Sequence changes in a minibinder against a Ralstonia Roadblock/LAMTOR2 domain

The target is a Roadblock/LAMTOR2 domain-containing protein from Ralstonia. The site is a helical surface with a loop on either side, and the binder is an 80-residue minibinder with two helices.

Target sequence: MIPPLTIHDVFSELTEHCTELKGAAVATPEGLMLAATGAFDGDVPAACAAGLAANIDSHLSFVTPSRFNDSLIWTDSGIWHLTRLPYGHLLLIWSSPEEHVGRLRIATHRAAQQLVPMLCSMK

Starting binder: SLEEIEESIARARERFRELDREEDEVEREIEERRARGGGGDDEEEERLLRRLPEVREAMAEVHAEILRLAIERQEERRRQ

The two are predicted to dock like this:
Amino acid sequence: MIPPLTIHDVFSELTEHCTELKGAAVATPEGLMLAATGAFDGDVPAACAAGLAANIDSHLSFVTPSRFNDSLIWTDSGIWHLTRLPYGHLLLIWSSPEEHVGRLRIATHRAAQQLVPMLCSMK
Amino acid sequence: SLEEIEESIARARERFRELDREEDEVEREIEERRARGGGGDDEEEERLLRRLPEVREAMAEVHAEILRLAIERQEERRRQ
Repeated sequence: MIPPLTIHDVFSELTEHCTELKGAAVATPEGLMLAATGAFDGDVPAACAAGLAANIDSHLSFVTPSRFNDSLIWTDSGIWHLTRLPYGHLLLIWSSPEEHVGRLRIATHRAAQQLVPMLCSMK
Repeated sequence: SLEEIEESIARARERFRELDREEDEVEREIEERRARGGGGDDEEEERLLRRLPEVREAMAEVHAEILRLAIERQEERRRQ
């Protein structure tokens, strides 16, 4: 099996497994767009992802030391999956409400695993 | 203006990097003390555990600023 060569290759595989996918994005720790596909454009989705993860870190750390890792969020606009990557990067995935949640989680986890070596080599 | 917005984003990014470095240092020191069996100094570990959420709250505030600036930049580009 040939590993993905680029982040866009990872997104292509993700799209093959999640037919209801509306968009996928990788955000930098600052909340800027590193890569995106589908409906995501500009830095606003990346800034939203980073802010959401940071707020979870901040709020829960008052209760006990915590680090955001993974979330699945249902809204009237669909299902959002936000996953922590190395070096503070984030994977944001948006799908329609019709997407199979189990498939979405498996595909997202696989995409995150494929992104790890790419982000590590960018250092 | 678009120029002013870009400058504000650059300053917010710099502040984020400063806080990120502080968060890393705090986390590293906590981890090191736990590896040594708690470090033998309850006061310093307590200080670090209190500081961590404060740093993270500051980072969350910077993220909120960057989001507002990103929205402003998008709107300003549309007007031009």

On the target, the site's helical part runs from Asp43 to Phe62, and its loops include Pro29 to Leu32 and Pro65 to Arg67. Every structure and outcome here reflects a computed picture of the interface, and none comes from an experiment. Each variant is compared with the parent sequence, meaning the best design up to that point. The first parent is the starting binder, which cannot be placed reliably on the target.

Introducing R36A is predicted to leave binding about where it was. The change trims a long, charged side chain in the binder's first helix to a methyl group. Neither version settles on the target, so there are no contacts to compare, and the parent keeps Arg36.

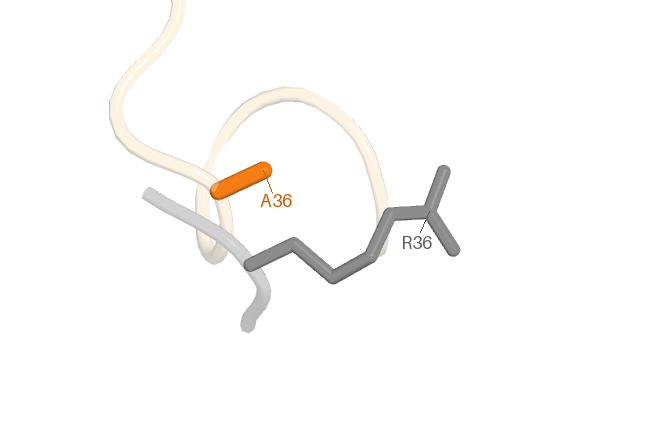
R36A has no target residue near enough to draw; close-ups show the old side chain in gray, the new in orange and target residues in blue. These views use one predicted model apiece and draw its polar contacts as dashes; the text follows the consensus of the predictions, so the two can differ.

With I71L, the binder's modelled grip on the target holds. The change only moves the branch point of a hydrophobic side chain in the second helix. The binder's placement remains uncertain, and Ile71 stays.

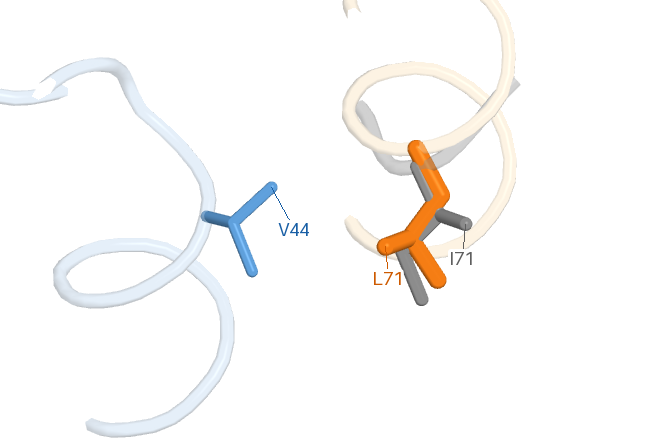
I71L, with target Val44.

For the E27Q variant, the predicted affinity holds steady. A negative charge leaves the first helix, and the new Gln27 finds no consistent partner on the target. The change is not kept.

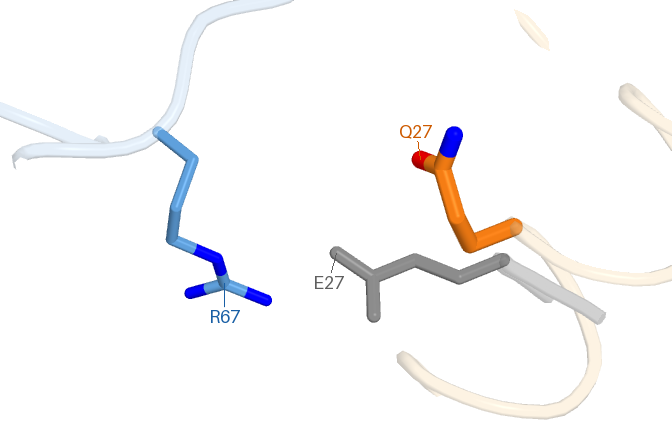
E27Q, with target Arg67.

L67Q is a predicted loss for binding. Putting a polar amide in place of a leucine may cost the second helix useful hydrophobic surface, but neither version docks reliably, so contacts cannot confirm this. Leu67 stays.

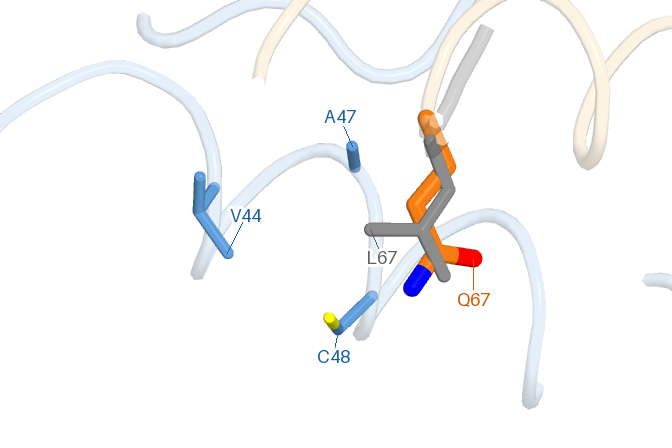
L67Q, with target Val44, Ala47 and Cys48.

E57R is expected to make the binder neither tighter nor looser than the parent sequence. Reversing this charge on the second helix leaves the placement unresolved, and the change is set aside.

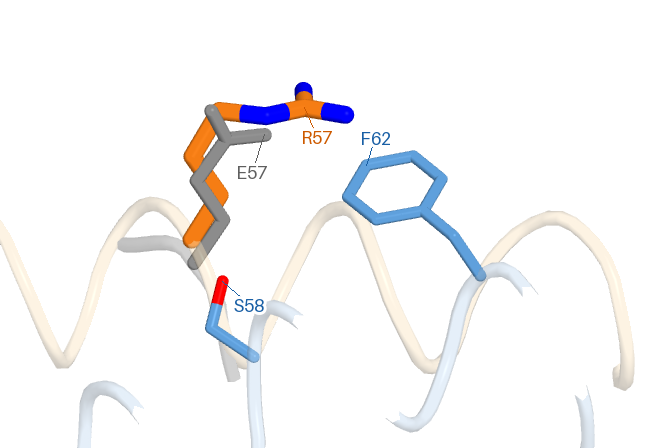
E57R, with target Ser58 and Phe62.

Introducing A60V raises predicted binding. The binder now takes up a defined position, with Val60 on its second helix resting against target Ala54 and Asn55. Valine's two extra methyl groups plausibly fill space beside the small target alanine and help seat the helix. This variant becomes the parent sequence.

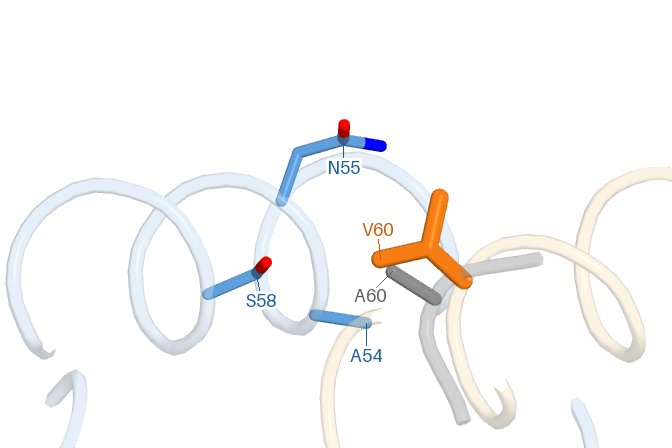
A60V, with target Ala54, Asn55 and Ser58.

With R56L, the computed hold on the target loosens. In the parent, binder Arg56 lies against target Asp57 and Ser58 and hydrogen-bonds to the backbone of target Ser66, despite the nearby positive charge of target Arg67. Leucine's side chain cannot make that bond, and the binder loses its defined position. Arg56 is retained.

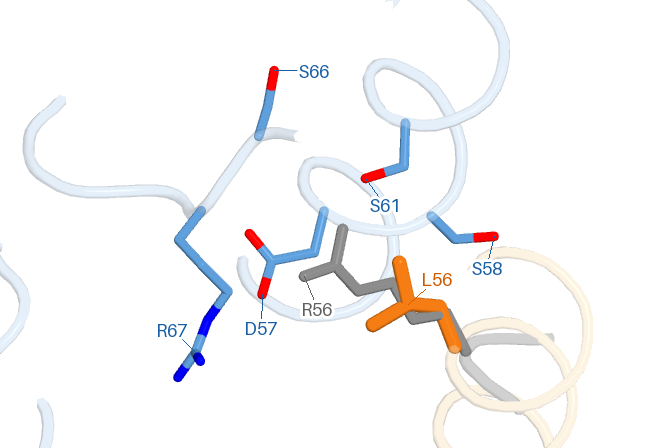
R56L, with target Asp57, Ser58, Ser61, Ser66 and Arg67.

For the P53R variant, the predicted affinity improves. Binder Pro53 touches only target Phe62, whereas Arg53 lies along both Ser61 and Phe62, and binder Leu49 gains a contact with target Pro65. The longer side chain covers more surface, and removing a proline may also let the second helix form more regularly. The change is carried forward.

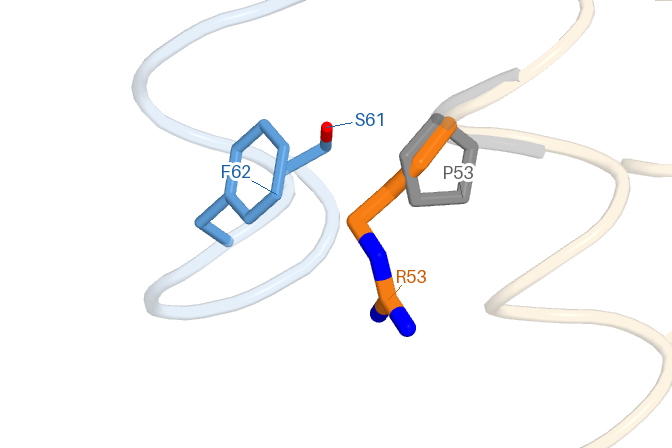
P53R, with target Ser61 and Phe62.

R56L, made on this new parent, is a large predicted loss for binding. Leucine still meets target Asp57 and Ser58, but the arginine's hydrogen bonds to the backbone of target Asp57 and Ser66 are gone. That points to the polar tip as the valuable part, and Arg56 stays.

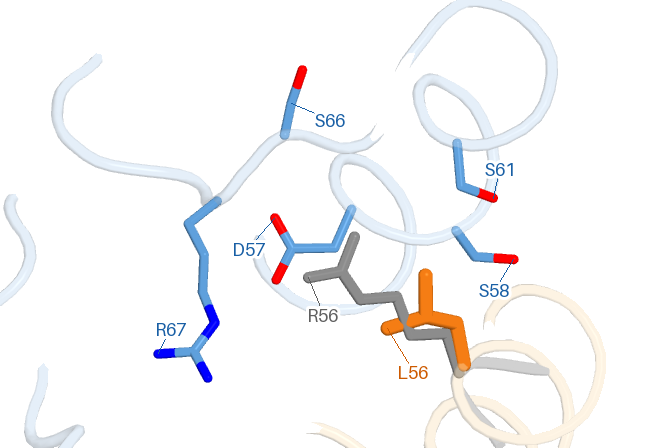
R56L on the parent carrying P53R, with target Asp57, Ser58, Ser61, Ser66 and Arg67.

M59I is expected to give a tighter binder than the parent sequence. Met59, in the second helix, has no lasting target contact, and Ile59 only grazes target Ala54, while binder Ile66 loses its packing against target Glu30. These contacts do not explain the gain. The variant becomes the new parent.

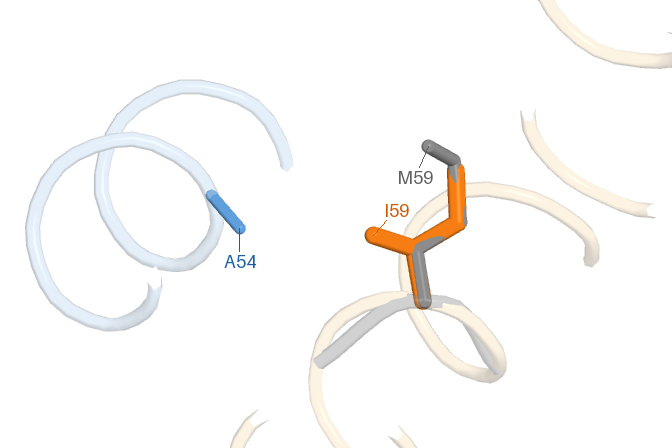
M59I, with target Ala54.

Introducing R56L on this background lowers predicted binding. Contact with target Asp57 and Ser58 survives, but hydrogen bonds to target Ser61 and the Ser66 backbone do not. Binder Leu52 picks up target Pro65, while binder Ile71 leaves target Val44, suggesting that the helix shifts without its polar anchor. The change is dropped.

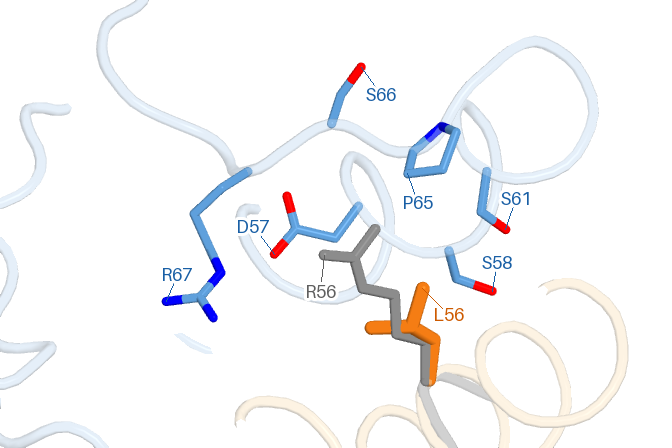
R56L on the parent carrying M59I, with target Asp57, Ser58, Ser61, Pro65, Ser66 and Arg67.

With A70Y, the modelled grip loosens. Binder Ala70, in the second helix, sits against target Asp43. Tyrosine keeps that contact, reaches target Gly31 and Ala47, and hydrogen-bonds to the Gly31 backbone. However, binder Arg13 parts from target Leu32, and binder Ile71 from target Val44. The bulky ring probably gains its own contacts by pushing neighbors off the surface. Ala70 stays.

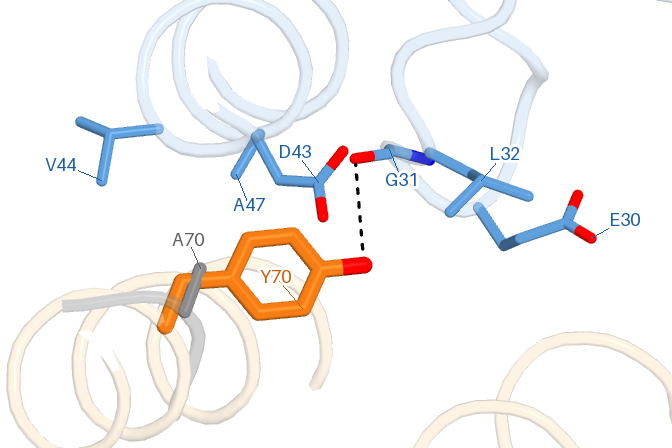
A70Y, with target Glu30, Gly31, Leu32, Asp43, Val44 and Ala47.

For the I66H variant, the predicted affinity improves. Binder Ile66, in the second helix, only brushes target Glu30, Gly31 and Ala47. Histidine settles against Gly31 and hydrogen-bonds to the Glu30 backbone, and binder Arg13 gains a salt bridge with target Asp43. A compact polar ring seems to suit this loop's exposed backbone better than a purely hydrophobic side chain. The change joins the parent sequence.

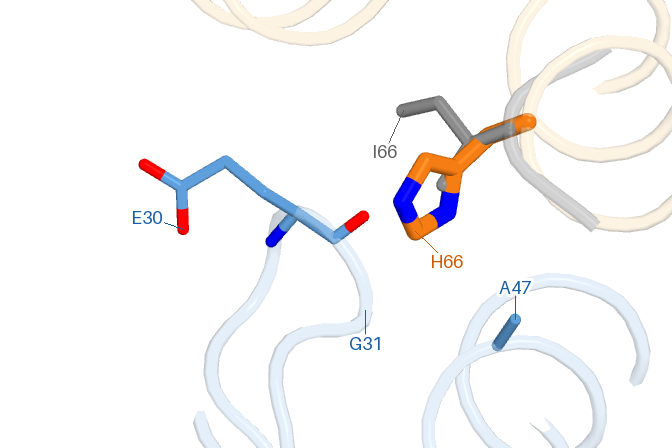
I66H, with target Glu30, Gly31 and Ala47.

E57Q is predicted to be binding-neutral. Binder Glu57 makes only glancing contact with target Ser58 and Phe62, and glutamine keeps a light touch on Ser58. The charge appears to matter little here, and the parent is unchanged.

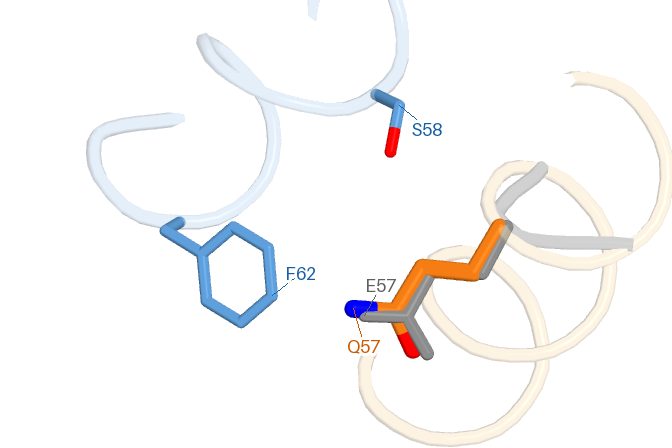
E57Q, with target Ser58 and Phe62.

S1G is expected to make the binder neither tighter nor looser. Neither residue at this position, in the binder's N-terminal loop, engages the target consistently. Ser1 stays.

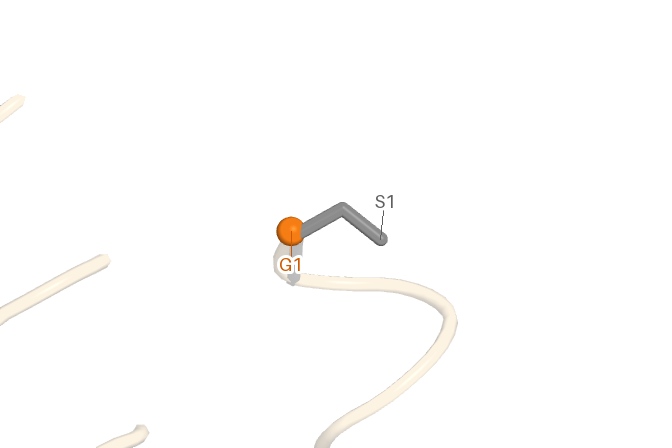
S1G, with no target residue near enough to draw.

Introducing R56L on the current parent sharply lowers predicted binding. Leucine again keeps contact with target Asp57 and Ser58 but gives up the hydrogen bonds to target Ser61 and the Ser66 backbone. Those bonds seem to outweigh any relief from removing a positive charge near target Arg67. Arg56 remains.

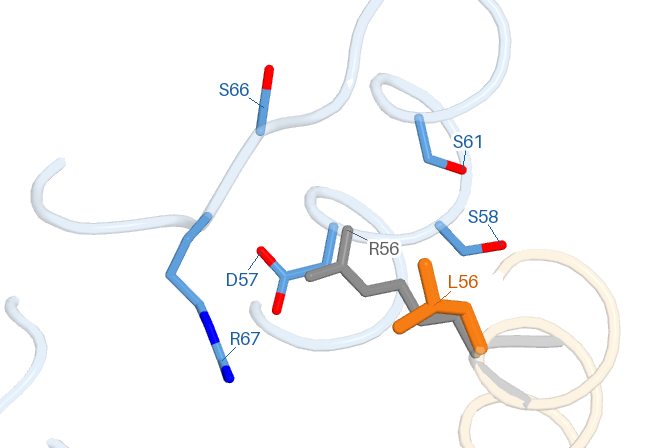
R56L on the parent carrying I66H, with target Asp57, Ser58, Ser61, Ser66 and Arg67.

The best design overall carries P53R/M59I/A60V/I66H. Its predicted binding is far better than that of the start, and its interface is modelled with confidence.

Final binder: SLEEIEESIARARERFRELDREEDEVEREIEERRARGGGGDDEEEERLLRRLREVREAIVEVHAEHLRLAIERQEERRRQ

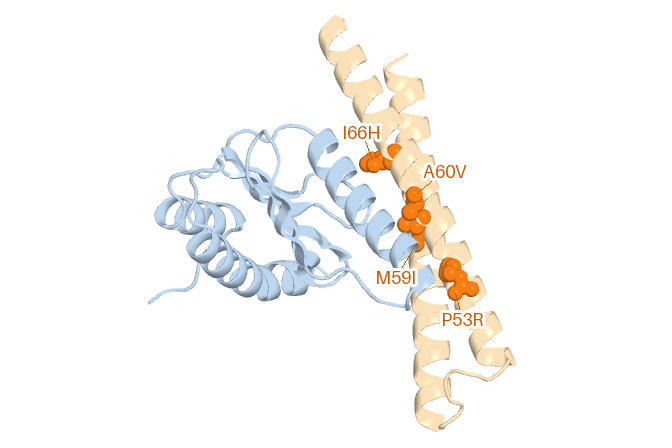
The final complex, with the target in pale blue, the binder in pale orange and side chains that differ from the start as orange spheres.

The predictions favor a binder that lays its second helix along the target's helical surface, with modest hydrophobic side chains against the small residues there. Binder Val60 meets target Ala54 and Asn55, binder Leu67 meets target Ala47 and Cys48, and binder Ile71 meets target Val44. Between them, binder His63 covers target Glu30, Ala50 and Gly51. Isoleucine is preferred to methionine at binder position 59, for reasons that remain unclear.

Near the loops, the predictions favor side chains that both pack and hydrogen-bond: binder Arg56 for target Ser61 and the Ser66 backbone, and binder His66 for the target's Glu30 backbone. Binder Arg53 adds reach across target Ser61 and Phe62, with binder Leu49 on target Pro65.

The remaining contacts appear in the final model but are mostly untested. Binder Phe16 rests on target Pro29 and Glu30. Salt bridges join binder Arg13 and Arg73 to target Asp43, binder Arg17 to target Glu30, and binder Glu23, Asp24 and Glu27 to target Arg67.

On the binder, the predictions argue against proline at 53, glutamine at 67, a ring as bulky as tyrosine at 70 and, most consistently, leucine in place of the hydrogen-bonding arginine at 56.